Researcher: The target is a DUF1805 domain-containing protein from Sporosarcina: MIDLKAIDIEGHIFFSALFELPKTTLIYVGNNKGYIMCSTLDIGQLNEKLEDSNVIAGIAVEVKTVDQLLEASLEAITYEAEELGIKKGMIGREALLKMV

The starting antibody Fv is: VH: QVQLVQSGAEVKKPGSSVKVSCKVSGGTFKSNLFNWVRQAPGQGLEWMGRIYPSKGKANYAQKFQGRVTITADESTSTAYMELSSLRSEDTAVYYCARSSLFSNEEIWGQGTMVTVSS VL: DIQMTQSPSSLSASVGDRVTITCQASQDVYGNVNWYQHKPGKAPNLLISDASKLQTGVPSRFSGSGSGTHFTFTISSLQPEDIATYYCQHDEHHREVTFGQGTKLEIK

Co-folded model of the target and the binder:
Amino acid sequence: MIDLKAIDIEGHIFFSALFELPKTTLIYVGNNKGYIMCSTLDIGQLNEKLEDSNVIAGIAVEVKTVDQLLEASLEAITYEAEELGIKKGMIGREALLKMV
Amino acid sequence: QVQLVQSGAEVKKPGSSVKVSCKVSGGTFKSNLFNWVRQAPGQGLEWMGRIYPSKGKANYAQKFQGRVTITADESTSTAYMELSSLRSEDTAVYYCARSSLFSNEEIWGQGTMVTVSS
Amino acid sequence: DIQMTQSPSSLSASVGDRVTITCQASQDVYGNVNWYQHKPGKAPNLLISDASKLQTGVPSRFSGSGSGTHFTFTISSLQPEDIATYYCQHDEHHREVTFGQGTKLEIK
């Protein structure tokens, strides 16, 4: 199943995506600047690949819905996300607002 | 088995510089963070700075800004810390440490004693 | 810059005692605090990462808790080999690191 939506956070538009795939659920919320995501995949390998791509990103774990991702504490952040003031442990909604 | 091997002890005169090396063997280099931490006799642990070789970026503690330079050589898997304008209070054991970004694994070097005396 | 204020600066306790050390951050650091044990002549040893995650091979008598600005490190039953100086540390993974001033732990 694939679910794609535009969402409004404090007057700013983000796009959410939820992909239910075999053995995994991928969840994304982002804009043209950066994103937060969740996956059941190995977060260490995923984080390493994100660091190599110079993106503004944050990763949460054990999240099954977009609403849960928005309220989850980020377990990992890229170098570029930290430069914007995004911190590990920050909730997803707060991190997205740093990307505006 | 990952090991960090630091260069040997040094005795330096005030006003000179020291460059300590930290070689990684048996493990990855570029994707990790390398910290430099010192301890002077009777003092606590003091962070000096870190380098992230993948980004080519170093960050320094404000106290050492302008006197410390931290670099990395990927071809030899070696991190370096150079401290200039040495003073007697720079006498300390200097440690390097490798931290993983994607796990909480952390590995320390054996330490390098630097003695600054006239 | 973030400051880490550790308390107490020194502590004496008996074998078997519960030992508690606290650390106060000057601003919200979420859960980004580590705890180190440092014995003379040895490199520092990471015991607890991210406030509460016990490192592999570290005895279960060691624990940590807290978030935001207030953090606690506990030894549930002090052992003779636990004589050391203990440090809290805030770590911004890509950027800066700050140690507390240390707590010297002795057995009385």
């Amino acid at each position: 199943m694939i679910d794609l939506k535009a969402i409004d956070i404090e007057g700013h538009i983000f796009f959410s995506a939820l992909f239910e795939l075999p053995k995994t659920t991928l969840i994304y919320v982002g804009n043209n600047k950066g994103y937060i995501m969740c996956s059941t995949l190995d977060i260490g390998q995923l984080n390493e690949k994100l660091e190599d791509s110079n993106v503004i990103a944050g990763i949460a774990v054990e999240v099954k819905t977009v609403d849960q991702l928005l309220e989850a504490s980020l377990e990992a952040i890229t170098y570029e996300a930290e430069e914007l003031g995004i911190k590990k442990g920050m909730i997803g909604r707060e991190a997205l607002l740093k990307m505006v | 088995q990952v090991q960090l091997v630091q260069s040997g002890a040094e005795v330096k005169k005030p006003g000179s510089s020291v460059k300590v090396s930290c070689k990684v063997s048996g493990g990855t280099f570029k994707s990790n963070l390398f910290n430099w931490v010192r301890q002077a006799p009777g003092q606590g642990l003091e962070w000096m700075g870190r380098i992230y070789p993948s980004k080519g970026k170093a960050n320094y503690a404000q106290k050492f800004q302008g006197r410390v330079t931290i670099t990395a050589d990927e071809s030899t898997s070696t991190a370096y810390m150079e401290l200039s304008s040495l003073r007697s209070e720079d006498t300390a054991v200097y440690y390097c440490a490798r931290s993983s970004l994607f796990s909480n694994e952390e590995i320390w070097g054996q330490g390098t004693m630097v003695t600054v005396s006239s | 810059d973030i400051q880490m204020t550790q308390s107490p600066s020194s502590l004496s306790a008996s074998v078997g005692d519960r030992v508690t050390i606290t650390c106060q951050a000057s601003q919200d650091v979420y859960g980004n605090v580590n705890w180190y044990q440092h014995k003379p002549g040895k490199a520092p040893n990471l015991l607890i990462s991210d406030a509460s995650k016990l490192q592999t091979g570290v005895p279960s008598r060691f624990s940590g808790s807290g978030s935001g600005t207030h953090f606690t490190f506990t030894i549930s039953s002090l052992q003779p080999e636990d004589i050391a100086t203990y440090y809290c540390q805030h770590d911004e993974h890509h950027r800066e690191v700050t140690f507390g001033q240390g707590t010297k732990l002795e057995i009385k």

Modeller: Every structure and binding outcome here comes from prediction, not measurement.

Researcher: H:S31N replaces a serine that only grazes E48 (each chain is numbered sequentially, with H: for heavy, L: for light and no prefix for the target). Would it be expected to raise or lower binding?

Modeller: Raise it, most likely, making this the current lead. The asparagine hydrogen-bonds to E48, probably thanks to its longer reach.

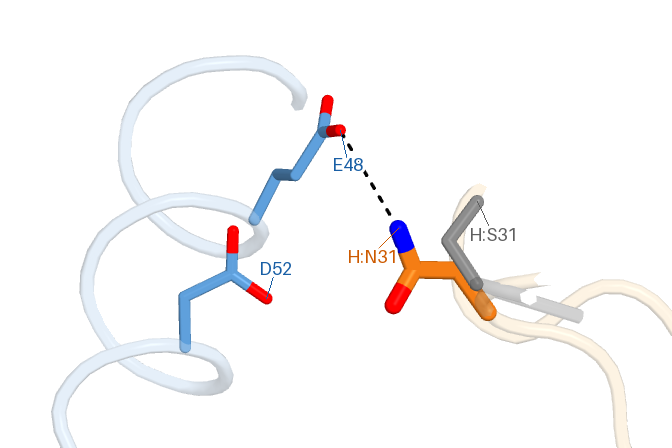
H:S31N near E48 and D52, with the old side chain gray, the new orange and target residues blue. Throughout, dashed lines are the polar contacts of just the one model drawn; the description keeps to bonds found in a majority of the models.

Researcher: H:F102 rests against N47, E48 and E51, L:E92 salt-bridges K87, and L:H94 hydrogen-bonds to E51, Y79 and E82. Which direction does binding move with H:F102N+L:E92W+L:H94Y?

Modeller: Sharply downward, in the prediction. H:N102 finds hydrogen bonds to N47 and the I77 backbone, but the new aromatics only pack. Losing those light-chain polar contacts may outweigh the gain.

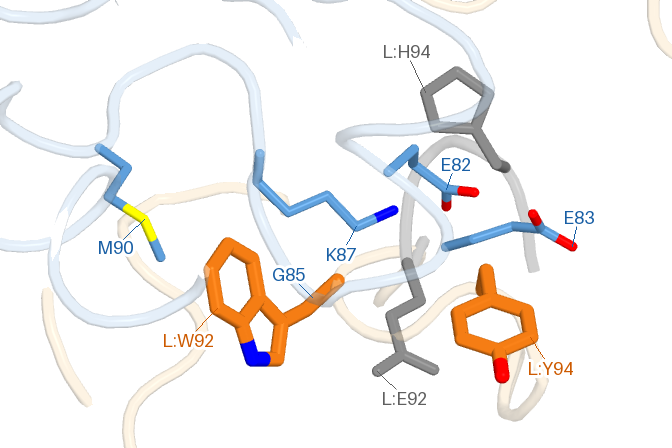
L:H94Y and L:E92W near E82, E83 and K87, with the old binder overlaid on the new pose.

Researcher: H:N31 bonds to E48, while H:L101 brushes N47 and L:H93 skims I77, E82 and K88. Does H:N31G+H:L101R+L:H93Y make the binder stickier?

Modeller: No, it is predicted to be less sticky. H:R101 salt-bridges E51, but the E48 bond and the bond from L:H94 to E51 disappear, apparently a poor trade.

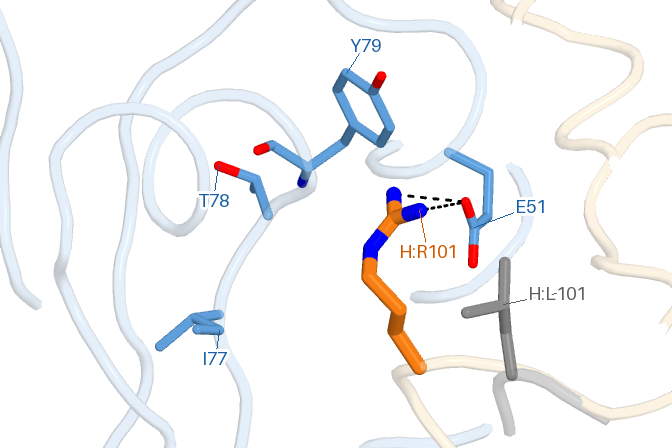
H:L101R beside E51, T78 and Y79.

Researcher: H:K55 bonds to E51 and N54 and salt-bridges E80, while L:H94 links E51, Y79 and E82. Should H:K55V+L:H94L raise or lower binding?

Modeller: Most likely lower it a great deal. No reliable pose emerges, so I can only infer that hydrocarbon side chains fail to replace this polar network.

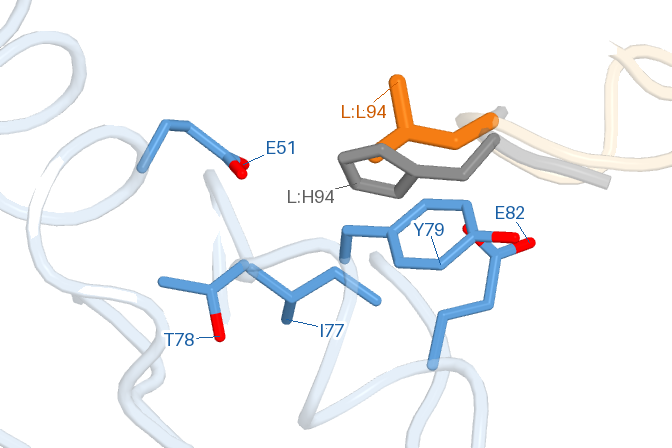
L:H94L with E51, Y79 and E82.

Researcher: H:N31 holds E48, and L:Y30 lies across K87, G89 and M90 and bonds to E94. Where does binding go with H:N31R+L:Y30I?

Modeller: Predicted binding falls. H:R31 salt-bridges D52, but L:I30 keeps only M90, the pose shifts and L:N32 releases K88. A looser hold on that target loop may be responsible.

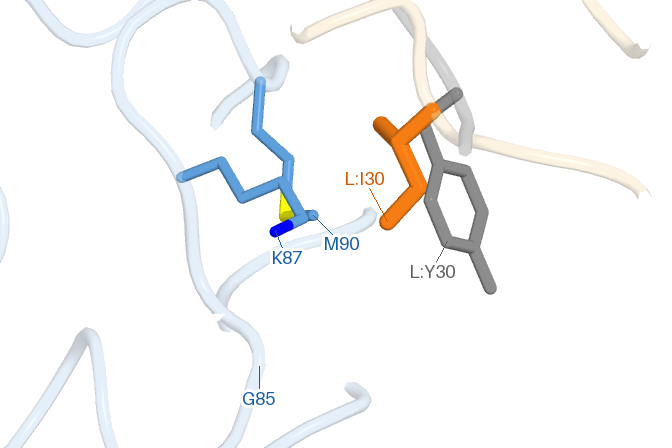
L:Y30I near K87 and M90, with the old binder overlaid on the new pose.

Researcher: In CDR-L3, L:H94 bonds to E51, Y79 and E82, and L:R95 leans on E82. Is L:H94T+L:R95T stickier?

Modeller: Yes, as modelled, and it becomes the current lead. L:T94 sits against Y79, E82 and E83, keeping the backbone hydrogen bond to E82, while L:T95 makes no lasting contact. Smaller residues may seat the loop better on this helix, though neither mutation is isolated.

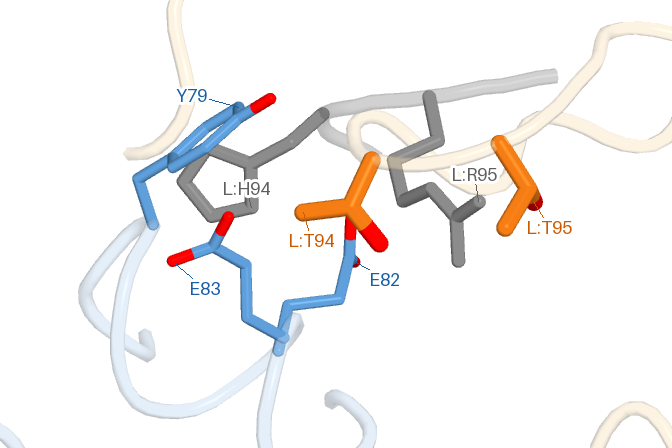
L:H94T+L:R95T near Y79, E82 and E83, with the old binder overlaid on the new pose.

Researcher: H:F102 now covers a patch including I43, N47, A76 and I77. L:Y30 lies on the K87 loop, and L:T94 on the E82 helix. Would H:F102V+L:Y30H+L:T94S raise or lower binding?

Modeller: A large drop is expected. The pose shifts, H:V102 retains only N47 and A76, L:H30 leaves the loop and L:S94 touches just E83. Shrinking them together probably removes too much packing.

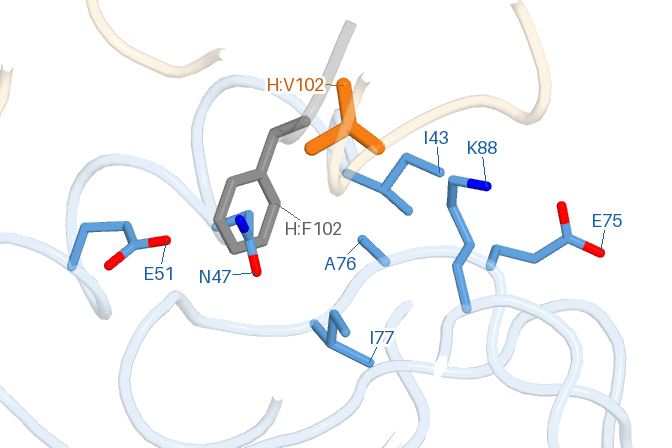
H:F102V among I43, N47, A76 and I77.

Researcher: H:Y52 bonds to E51 and touches Y79, and H:F102 covers that same patch. Which way does H:Y52V+H:F102S move binding?

Modeller: Nowhere much; the prediction stays flat and the current lead stands. H:V52 still touches Y79, and H:S102 meets N47 and E48. New contacts from H:L101 to N47 and E51 may compensate for the lost rings.

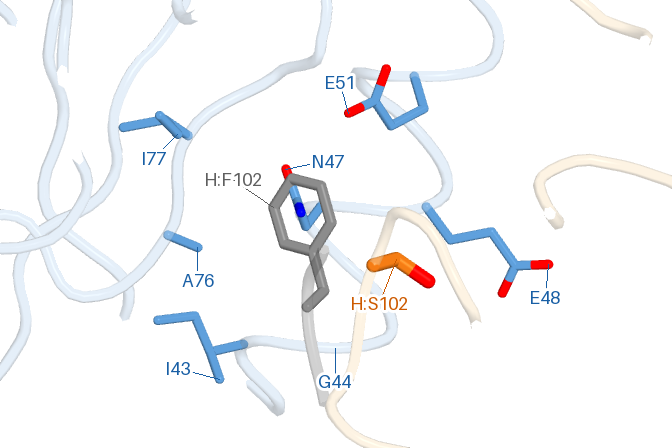
H:F102S near I43, N47 and E48.

Researcher: H:S100K+L:G31V+L:V97S changes residues with no stable target contact. Does it make the binder stickier?

Modeller: Yes, it is predicted to, and this mutant becomes the current lead. L:V31 packs against K88 and G89, plausibly filling space that glycine leaves empty. H:K100 and L:S97 make no steady contact but could contribute indirectly.

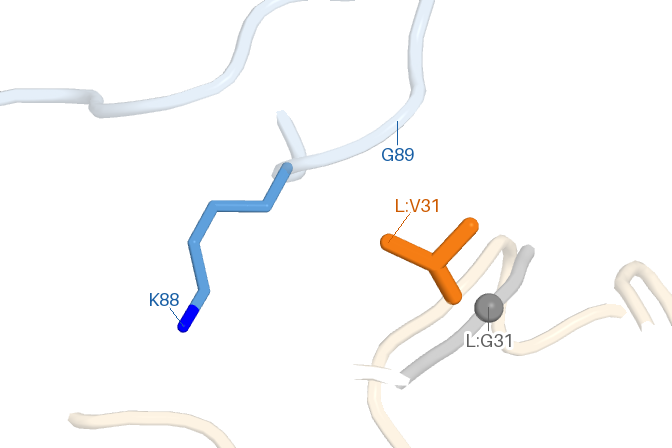
L:G31V beside K88 and G89.

Researcher: L:H93 touches Y79 and bonds to E82 through its own backbone. Would L:H93F raise or lower binding?

Modeller: Neither, by the prediction, so it is not kept. Phenylalanine adds I77 and preserves the backbone bond, which may matter more than the ring's identity.

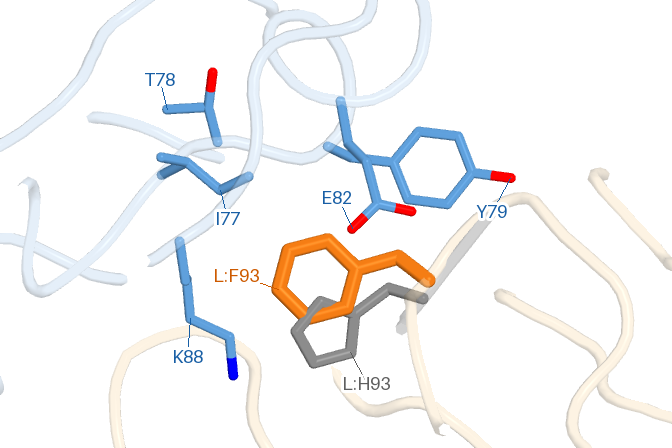
L:H93F near I77, Y79 and E82.

Researcher: L:T94 contacts Y79, E82 and E83, also with a backbone bond to E82. Which direction does binding take with L:T94P?

Modeller: Steeply downward, as computed. Proline touches the same residues, but the hydrogen bond is gone. Its lack of a backbone NH is the likely cause, perhaps along with its rigidity.

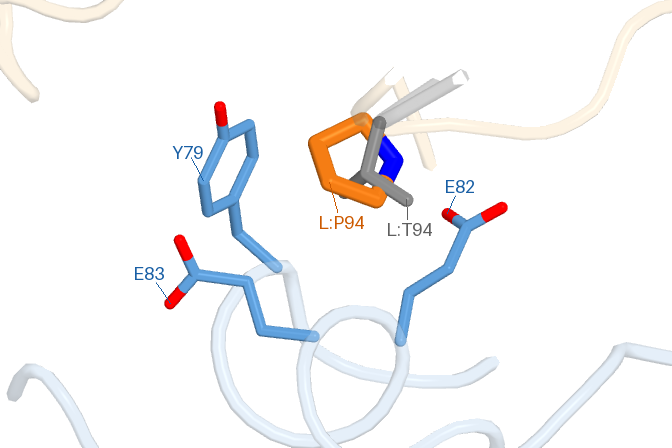
L:T94P against Y79, E82 and E83.

Researcher: H:F102 covers the I43 patch, L:D50 salt-bridges K88 and L:T94 holds E82. Does H:F102I+L:D50Y+L:T94I make it stickier?

Modeller: No, far less sticky in the model. Both isoleucines still pack and the E82 bond survives, but L:Y50 cannot form the salt bridge, and nearby CDR-L1 contacts thin out. Losing the charge is a plausible cause, though not an isolated one.

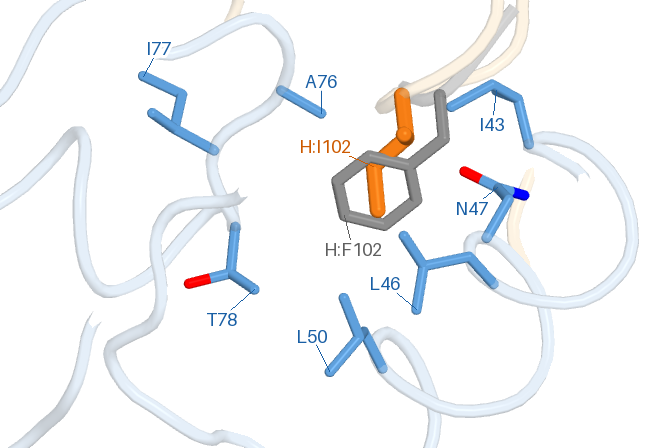
H:F102I among I43, N47, L50 and A76.

Researcher: L:N32 bonds to the K88 backbone, L:E92 salt-bridges K87 and L:H93 bonds to E82. Should L:N32Q+L:E92Y+L:H93T raise or lower binding?

Modeller: It is expected to lower it greatly. All those bonds vanish, although L:Y92 gains a backbone bond to K87. The lysine loop seems to need partners of matching length and charge.

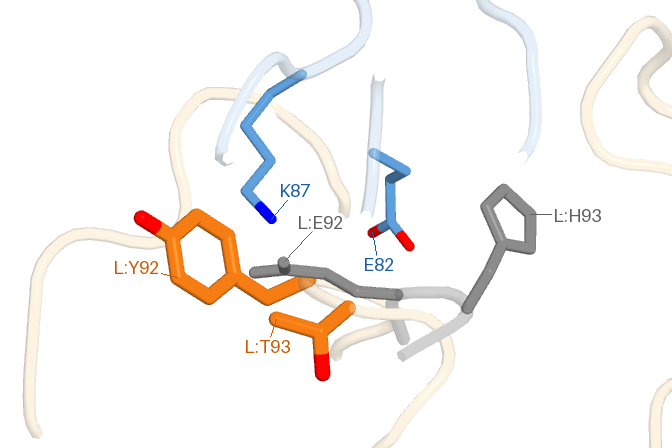
L:E92Y and L:H93T near E82 and K87, with the old binder overlaid on the new pose.

Researcher: H:K30 grazes D52, while H:Y52 bonds to E51 and touches Y79. Where does H:K30G+H:Y52R take binding?

Modeller: Downward, in the prediction. H:R52 keeps Y79 but loses E51, and H:K55 and H:K57 lose bonds too. Arginine may unsettle CDR-H2 by crowding positive charges, which the earlier valine would not do.

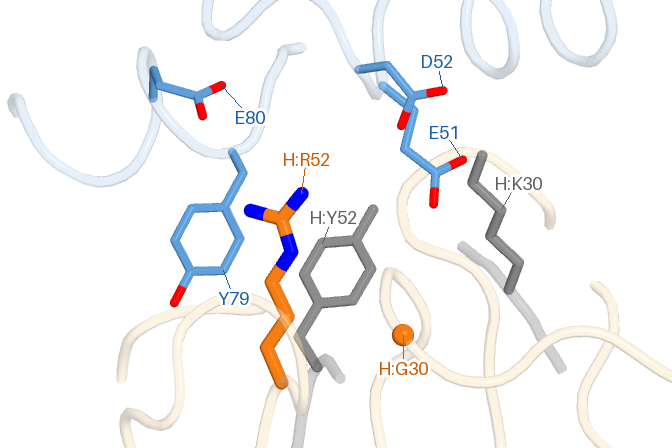
H:K30G+H:Y52R near E51, D52 and Y79.

Researcher: L:Q55 has no steady partner, and L:H93 meets Y79 and E82. Is L:Q55L+L:H93W stickier?

Modeller: No, about equally sticky as modelled, so the current lead stays. L:L55 also finds no partner, while L:W93 adds I77 and T78 without evident benefit.

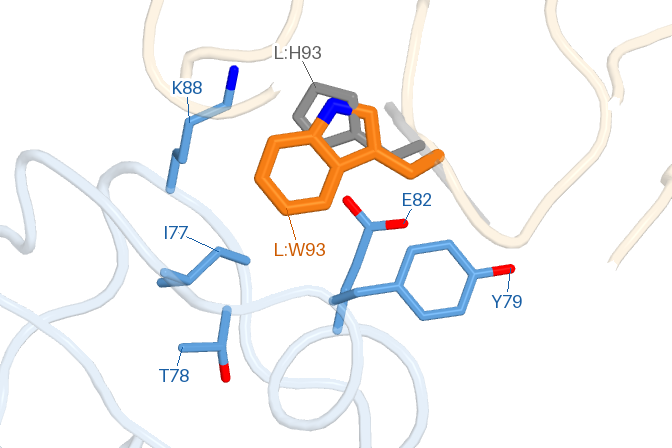
L:H93W near I77, T78, Y79 and E82.

Researcher: Would L:H93W alone, at that same contact with Y79 and E82, raise or lower binding?

Modeller: Neither; predicted binding is about unchanged, and it is not kept. Tryptophan again adds packing and retains the E82 backbone bond, suggesting that a larger ring is merely tolerated.

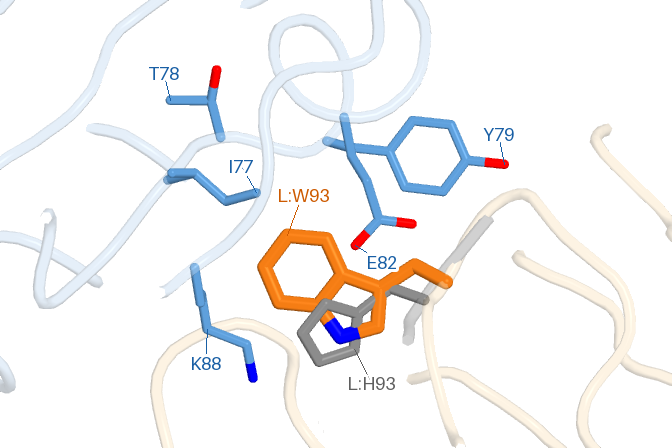
L:H93W alone, beside I77, T78, Y79 and E82.

Researcher: H:L101 in CDR-H3 touches E51, T78 and Y79. Which direction does binding move with H:L101I?

Modeller: The prediction stays flat, so leucine remains. Isoleucine keeps only Y79, so the other contacts probably contribute little.

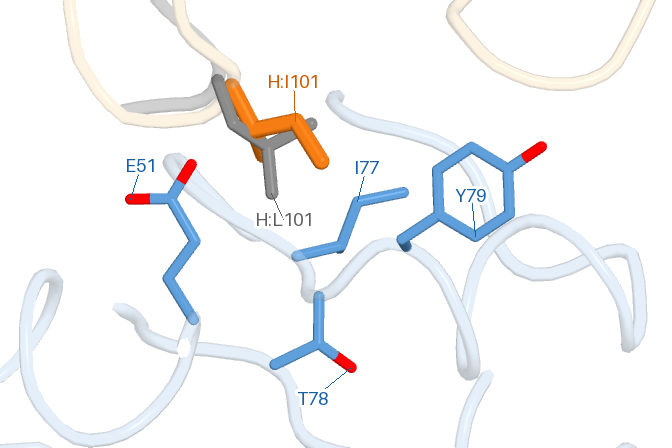
H:L101I near E51, T78 and Y79.

Researcher: Which design is best overall?

Modeller: The current lead, H:S31N+H:S100K+L:G31V+L:H94T+L:R95T+L:V97S, has a confidently modelled interface and is predicted to bind far better than the start. Its sequence is: VH: QVQLVQSGAEVKKPGSSVKVSCKVSGGTFKNNLFNWVRQAPGQGLEWMGRIYPSKGKANYAQKFQGRVTITADESTSTAYMELSSLRSEDTAVYYCARSKLFSNEEIWGQGTMVTVSS VL: DIQMTQSPSSLSASVGDRVTITCQASQDVYVNVNWYQHKPGKAPNLLISDASKLQTGVPSRFSGSGSGTHFTFTISSLQPEDIATYYCQHDEHTTESTFGQGTKLEIK

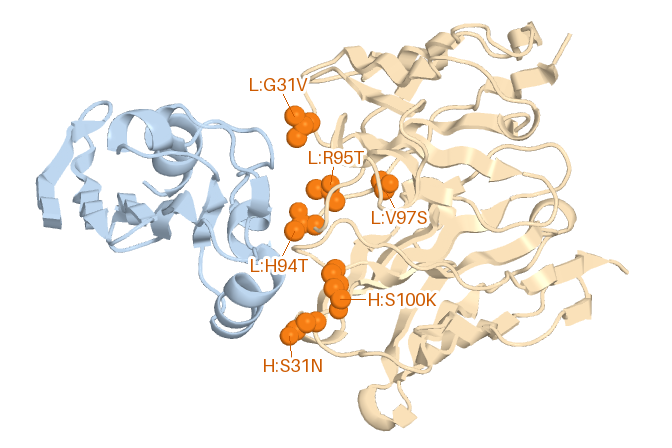
The final complex, with the target pale blue, the binder pale orange and mutated side chains as orange spheres.

Researcher: What does this target want from a binder?

Modeller: The predictions favor gripping both its lysine loop and its acidic helices. At the loop, that means acidic L:E92 and L:D50 facing K87 and K88, a short amide at L:N32, and packing from aromatic L:Y30 and small, hydrophobic L:V31. At the helices, they favor asparagine at H:31 near E48 and D52, threonine at L:94 with its backbone bonded to E82, and keeping H:K55 and H:K57 opposite E80 and E83. Much of this rests on modelled contacts and combined mutations.

There is latitude for other aromatics at L:93 and isoleucine at H:101, and even H:F102 can become serine alongside H:Y52V. The predictions argue against proline at L:94 and, less directly, against removing the salt bridges to the lysine loop, shrinking L:Y30 or placing arginine at H:52.